Designing a minibinder against an Agaricales ABM domain-containing protein

The binder covers a largely nonpolar surface on an ABM domain-containing protein from Agaricales, where helices lie beside strands and charged side chains line the rim. All structures and changes in binding described here are computer predictions, not laboratory measurements.

Target sequence: MGGFEDVPAQTKSGRVITVATLKINPGKEAYFEELITTTKNHALSDKEPGTFTYRTTRVLDKNGKPTGEYIIFEEYAGKAGFQEHAAQPPLQAIMAEKDVIASINLEFADEF

Starting binder sequence: SPEEEEEVAYAKELLSEANRLYEEYKALDDKDVEGAKKLQAEAEELKARLDKALETASDDAWGFLAIGIIFVLGAPKGLDKILEANQ

Predicted complex (target, then binder):
């Protein structure tokens, strides 16, 4: 897994905004969608009041067909919101799967 | 400042350790109970260091530590399943 060694530390908006790009192993897409939907529902629930946005999307090719890649758009109430989300059981369950996710890239962004 | 640079370097080191631990977890045979117990102890120790560093983390170090937590928590969850399945 790459792309984590130079994580930016600050935002001017006071929000923590992330864009996660995941490549899923062929044949595991439906299972991944089940897991990430559970994570999304938890993140948007009253159990995670520090999550403002959690949008799960399938990447499409130029013919409109899913590629097996996913982009997750996330926005949190600062560091505390992100840290609380990072500790939640649905996310831990996804990360515990050995053969579902081929790669993850996480980028931090700031709204202007 | 030199203090902030050292903190960031430590945070990056902890994230690197968390990533290595996660890769070891993924490579672990599901029947390797001794390996699972050893890796679980390493994950608990590493989580303690990450939690400690997060208590006083500057903005510059924080992101590395938060990502490290994701890796370290995923591994213990999976290790619990391995240990439970082999009882």
């Amino acid at each position: 897994m790459g792309g984590f060694e130079d994580v930016p530390a600050q935002t001017k908006s006071g929000r923590v905004i992330t864009v996660a790009t995941l490549k899923i192993n062929p044949g595991k897409e439906a299972y991944f969608e089940e897991l990430i939907t559970t994570t999304k529902n938890h993140a948007l629930s009253d159990k995670e009041p520090g999550t403002f946005t959690y949008r799960t999307t399938r990447v499409l090719d130029k013919n409109g067909k899913p590629t097996g890649e996913y982009i997750i758009f996330e926005e949190y109430a600062g560091k505390a919101g992100f840290q609380e989300h990072a500790a939640q059981p649905p996310l831990q369950a996804i990360m515990a799967e050995k053969d579902v996710i081929a790669s993850i890239n996480l980028e931090f962004a700031d709204e202007f | 400042s030199p203090e902030e640079e050292e903190e960031v370097a430590y945070a990056k080191e902890l994230l690197s350790e968390a990533n290595r631990l996660y890769e070891e977890y993924k490579a672990l045979d599901d029947k390797d109970v001794e390996g699972a117990k050893k890796l679980q102890a390493e994950a608990e120790e590493l989580k303690a260091r990450l939690d400690k560093a997060l208590e006083t983390a500057s903005d510059d170090a924080w992101g590395f530590l938060a990502i490290g937590i994701i890796f370290v928590l995923g591994a213990p969850k999976g290790l619990d399943k391995i240990l439970e399945a082999n009882q």

At the start, the binder's third helix lies across target Phe82, Ala86, Met95, Leu106 and Phe108, while its first helix meets target Met95, Ala96 and Lys98. Binder loop residues Asp30 and Asp59 form salt bridges with target Lys98 and Lys79, respectively. Every replacement is in the binder, and each candidate is made from, and compared with, the best design so far.

1. Problem: In the third helix, Phe64 touches target Val7 and Ala66 touches target Phe82. What does F64Y+A66R do? Solution: It is predicted to destabilize the complex greatly, and no reliable arrangement emerges. Arginine may be too large for the space beside Phe82, though neither replacement is tested alone.

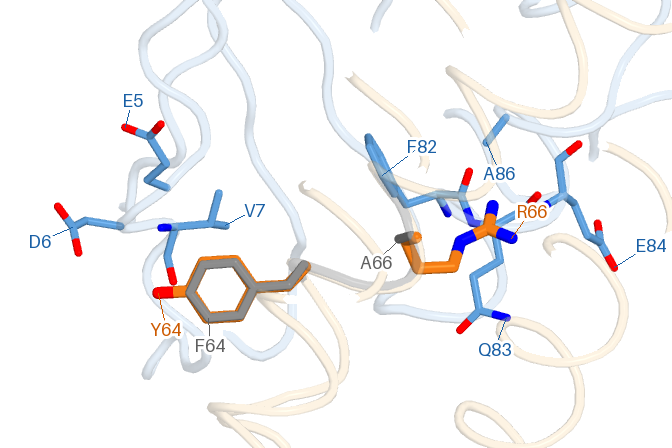
F64Y+A66R laid onto the earlier pose near target Val7 and Phe82, with old side chains gray, new ones orange and target residues blue. Only one of the repeated predictions is pictured each time, with dashes for its possible hydrogen bonds; the text counts only contacts that most of the models share.

2. Problem: First-helix Tyr25 lies against target Ala96 and Lys98, hydrogen bonding to both, and third-helix Leu73 touches target Ala87 and Gln92. How does Y25Q+L73V fare? Solution: The pair is predicted to be very damaging, leaving the binder's placement uncertain. Both side chains shrink, so lost packing at either site could be responsible.

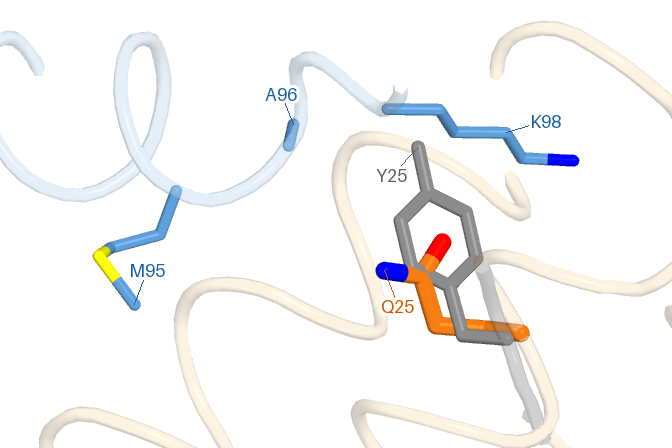
Y25Q laid onto the earlier pose beside target Met95, Ala96 and Lys98.

3. Problem: What happens when Y25K alone replaces the ring beside target Ala96 and Lys98? Solution: Severe destabilization is predicted, with no dependable pose. The tyrosine probably supplies packing and a hydrogen bond to the Ala96 backbone that a flexible side chain cannot easily reproduce.

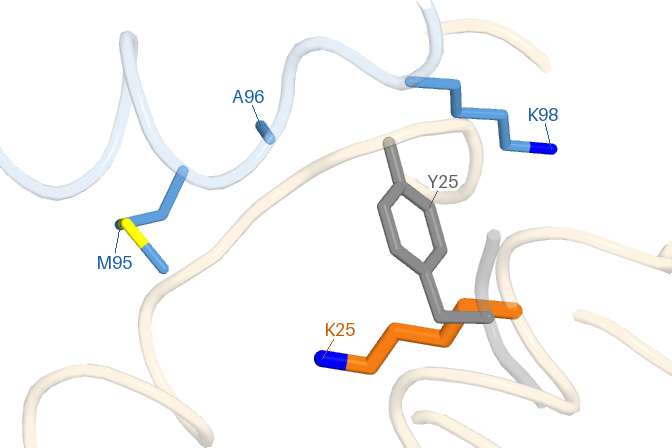
Y25K overlaid on the earlier pose near target Met95, Ala96 and Lys98.

4. Problem: First-helix Tyr22 touches target Met1 and Met95 and hydrogen bonds to the Met95 backbone. What follows from Y22W? Solution: It is predicted to stabilize the complex and is carried forward. Trp22 keeps both Met95 interactions and trades Met1 for target Ile101 and Ile104, whose nonpolar side chains plausibly suit its larger ring. Binder Lys26 also gains contacts with target Lys98 and Ile101, while binder Tyr25, Leu73 and Lys77 lose some of theirs.

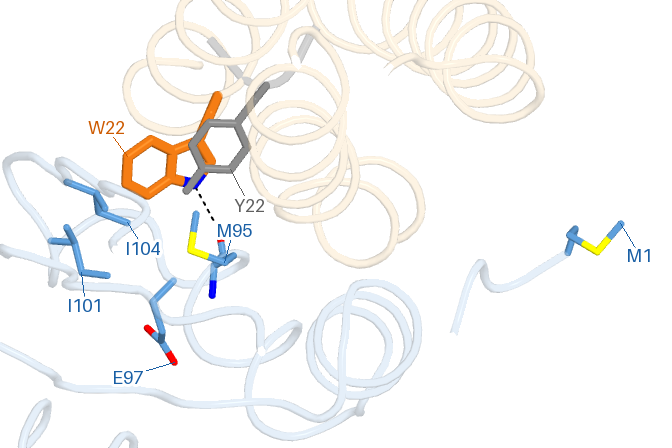
Y22W among target Met1, Met95, Ile101 and Ile104.

5. Problem: In the third helix, Phe71 now rests on target Met95, and Leu73 grazes target Gln92. What is the effect of F71L+L73F? Solution: This candidate is predicted to be highly damaging. Leu71 meets target Phe4 instead of Met95, and Phe73 settles against Gln92. The new ring may be poor compensation for the one removed from Met95, but the two effects cannot be separated.

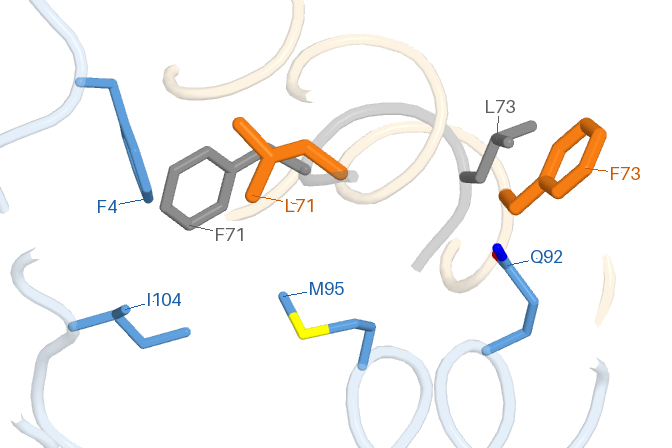
F71L+L73F with target Phe4, Gln92, Met95 and Ile104.

6. Problem: First-helix Lys26 lies along target Lys98 and hydrogen bonds to the backbone of target Ile101. How does K26H compare? Solution: It is predicted to destabilize the complex sharply, despite contacts gained elsewhere. His26 bonds to the backbone of target Glu97 instead, suggesting that it lacks the reach to engage Ile101.

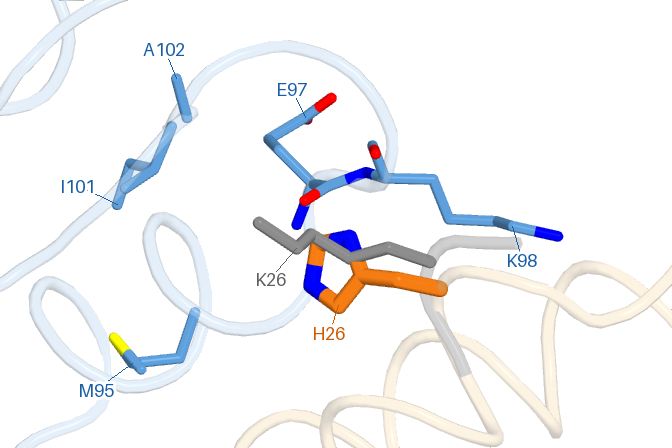
K26H beside target Glu97, Lys98 and Ile101.

7. Problem: K26F puts a nonpolar ring in place of the same lysine, next to target Lys98 and Ile101. What results? Solution: The replacement is predicted to be very damaging, and the binder cannot be placed with confidence. A likely cause is that phenylalanine's side chain cannot donate a hydrogen bond.

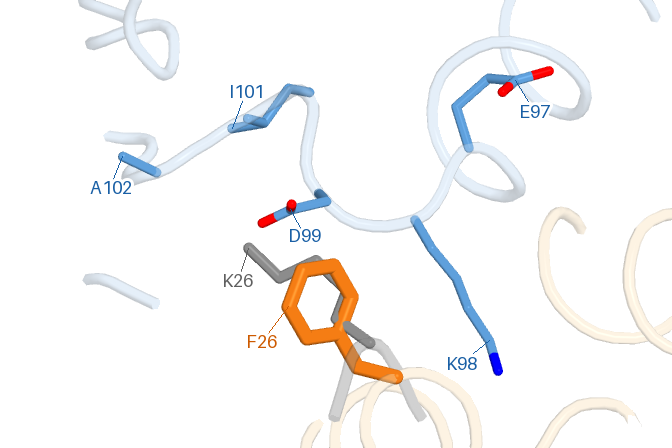
K26F near target Glu97, Lys98 and Ile101.

8. Problem: K26F+A66K changes both that lysine and the alanine touching target Phe82. How does the combination do? Solution: It is predicted to destabilize the complex severely, again without a trustworthy pose. K26F alone does as much, so this says little about Lys66.

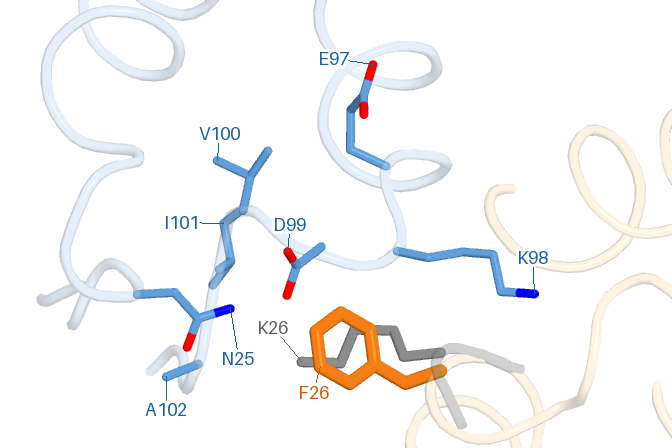
K26F laid onto the earlier pose near target Lys98, Ile101 and Ala102.

9. Problem: Third-helix Lys77 has no persistent target contact in the best design so far. What does K77V do? Solution: Strong destabilization is predicted. Val77 makes no lasting contact either, but the binder shifts, and its Phe64 takes over target Val16 and Lys79 from Trp62. Local contacts do not explain the shift, though valine's poor fit in helices might contribute.

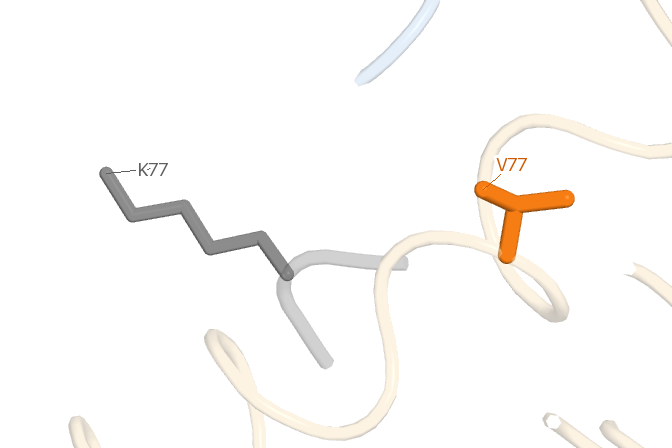
K77V with the old binder laid onto the new pose and no target residue close enough to draw.

10. Problem: K26Q offers a neutral amide where lysine meets target Lys98 and Ile101. What is the outcome? Solution: It is predicted to be highly damaging. Gln26 bonds to the backbones of target Glu97 and Asp99, and binder Trp22 loses target Ile104. Hydrogen bonds elsewhere on this loop apparently cannot substitute for the one to Ile101.

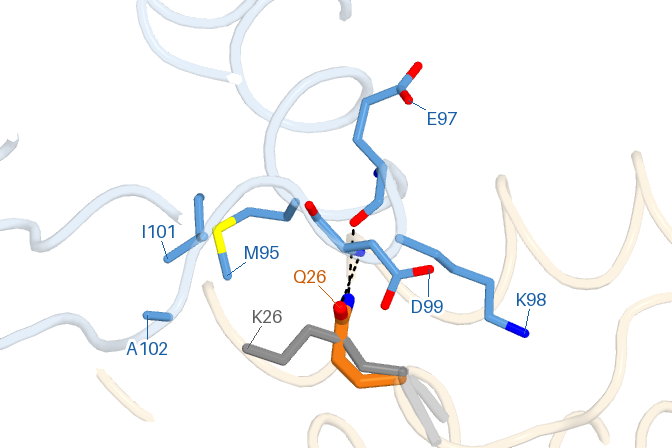
K26Q with target Glu97, Lys98, Asp99 and Ile101.

11. Problem: Lys26 engages target Lys98 and Ile101, while loop residue Asp59 touches target Ala9 and pairs with target Lys79. How does K26I+D59E fare? Solution: The pair is predicted to destabilize the complex greatly. Ile26 contacts Lys98 but lacks the Ile101 bond, and Glu59 only brushes Ala9 and Lys79, without the salt bridge. Either missing polar interaction could matter.

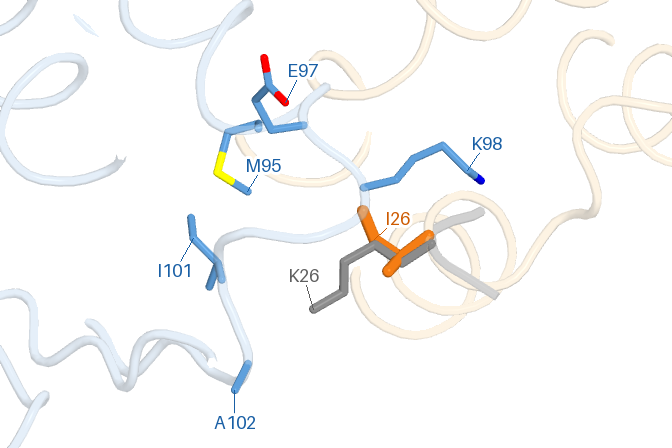
K26I beside target Lys98, Ile101 and Ala102.

12. Problem: Third-helix Trp62 spans target Val16, Lys79, Phe82, Gln83 and Phe108. What comes of W62D? Solution: It is predicted to be severely damaging. Asp62 hydrogen bonds to Gln83 and forms a salt bridge with Lys79, while binder Asp59 loses its own. Relocating a salt bridge probably cannot repay the loss of broad nonpolar packing.

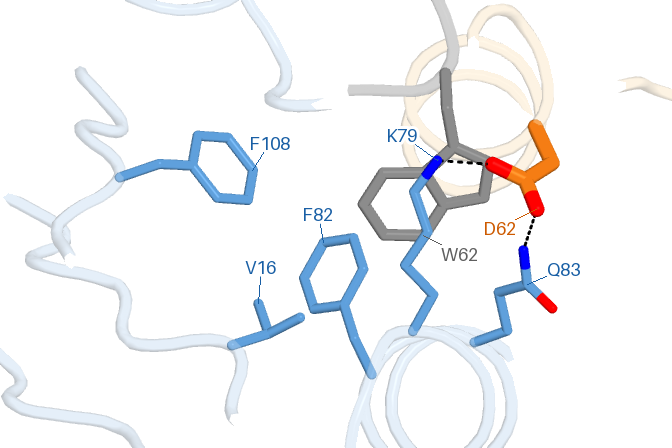
W62D among target Val16, Lys79, Phe82, Gln83 and Phe108.

13. Problem: Ala66 sits against target Phe82. What does A66T change? Solution: It is predicted to destabilize the complex, though less drastically than the preceding candidate. Thr66 keeps Phe82 and adds packing and a hydrogen bond with target Gln83. These gains do not explain the result; a branched side chain may crowd the site or strain the helix.

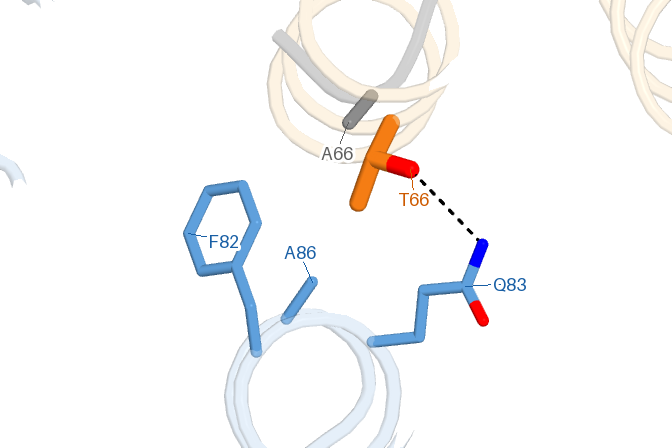
A66T next to target Phe82, Gln83 and Ala86.

14. Problem: First-helix Leu15 touches target Phe4 in the starting design but now has no regular partner. How does L15H do? Solution: It is predicted to be tolerated, with essentially no change, and is not carried forward. His15 also makes no consistent target contact, which probably explains the indifference.

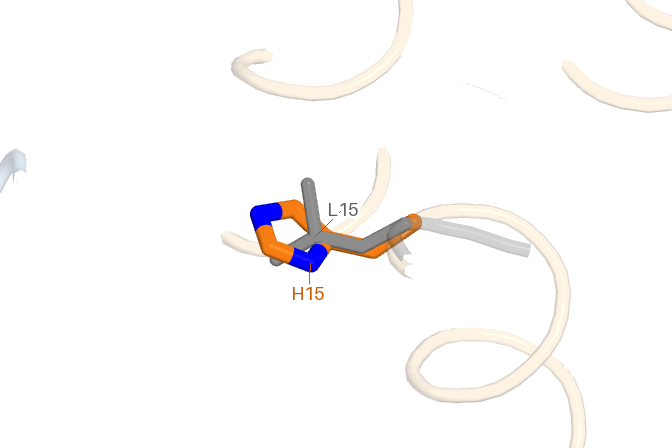
L15H, with no target residue near enough to show.

15. Problem: First-helix Glu23 skims target Ala102, and third-helix Gly74 shares a backbone-to-backbone hydrogen bond with target Ala96. What does E23F+G74L do? Solution: Marked destabilization is predicted. Phe23 meets target Met1, and Leu74 meets target Met95 and Ala96, but the binder shifts: its Trp22 loses target Ile101 and its Tyr25 loses Ala96. Leucine may obstruct the close approach that glycine allows, although Phe23 could also contribute.

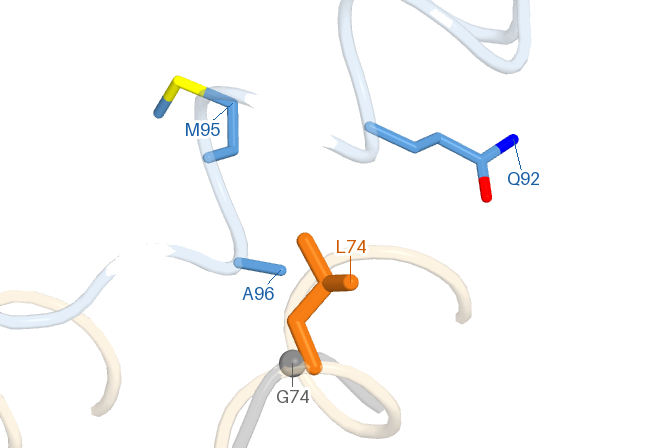
G74L near target Gln92, Met95 and Ala96, with the old binder laid onto the new pose.

16. Problem: Neither Leu15 nor Asn19, both in the first helix, touches the target consistently. What follows from L15Q+N19Q? Solution: The pair is predicted to be advantageous and is carried forward. Neither glutamine makes a lasting contact, though the backbone of binder Leu73 gains a hydrogen bond to target Gln92. The benefit may be indirect and cannot be assigned to either replacement.

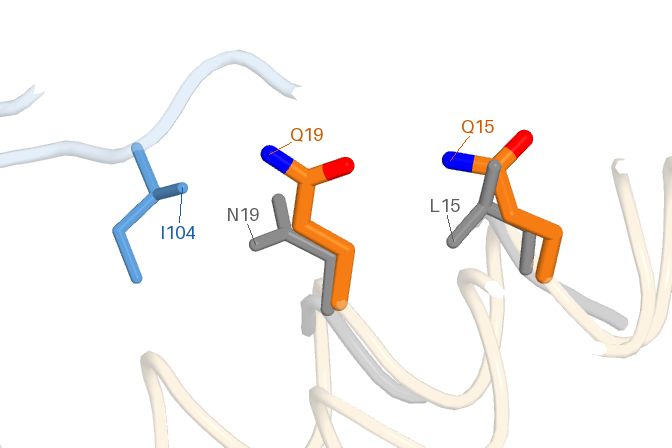
L15Q+N19Q with target Ile104.

17. Problem: Third-helix Ile70 nestles among target Phe82, Ala86 and Met95. How does I70M compare? Solution: It is predicted to be very damaging. Met70 exchanges those partners for target Leu91, while binder Leu73 loses Leu91, Met95 and its bond to target Gln92. Isoleucine's compact, branched shape seems to matter beyond its being nonpolar.

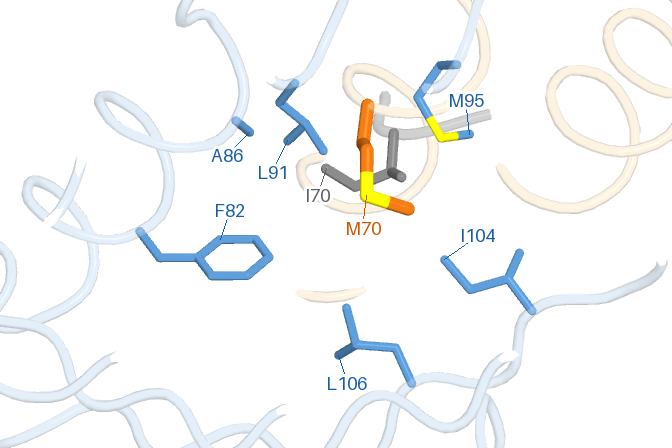
I70M among target Phe82, Ala86, Leu91 and Met95.

18. Problem: Second-helix Leu54 grazes target Gln83, while Leu73 now contacts target Ala86, Leu91, Met95 and Gln92. What is the effect of L54A+L73Y? Solution: This candidate is predicted to destabilize the complex greatly. Ala54 has no regular target contact, Tyr73 lies against target Ala87 and Gln92, and binder Trp62 loses target Phe108 and its Gln83 hydrogen bond. The ring may not fit leucine's niche, or Ala54 may loosen the binder's own packing.

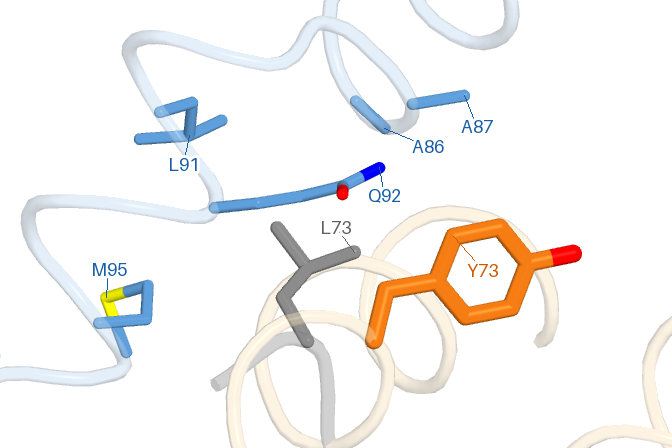
L73Y with target Ala86, Ala87, Leu91, Gln92 and Met95.

The best design overall is candidate 16, which carries L15Q+N19Q+Y22W and is predicted to form a far more stable complex than the starting binder.

Final binder sequence: SPEEEEEVAYAKELQSEAQRLWEEYKALDDKDVEGAKKLQAEAEELKARLDKALETASDDAWGFLAIGIIFVLGAPKGLDKILEANQ

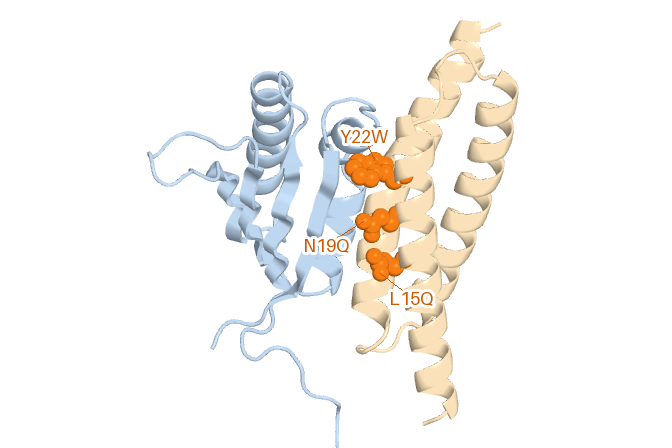
The final complex, with the target pale blue, the binder pale orange and the side chains of L15Q+N19Q+Y22W as orange spheres.

In the binder's first helix, the predictions favor tryptophan at 22 against target Met95, Ile101 and Ile104, tyrosine at 25 beside target Ala96, and lysine at 26 reaching the target's Ile101 backbone. Glutamines at 15 and 19 are favored as a pair, without direct contacts. In the third helix, the predictions favor a broad aromatic side chain at 62, a small alanine at 66 and isoleucine at 70, all around target Phe82.

The best design also keeps nonpolar Ile67 and Phe71 against the target's strands, Leu73 against its helices, tiny Gly74, and Asp30 and Asp59 opposite its lysines, although none of these is tested alone. The predictions argue against trading nonpolar packing for charge, enlarging closely fitted side chains or redirecting hydrogen bonds away from their backbone partners. They also disfavor valine at 77, a reminder that a position without target contacts is not necessarily free to change.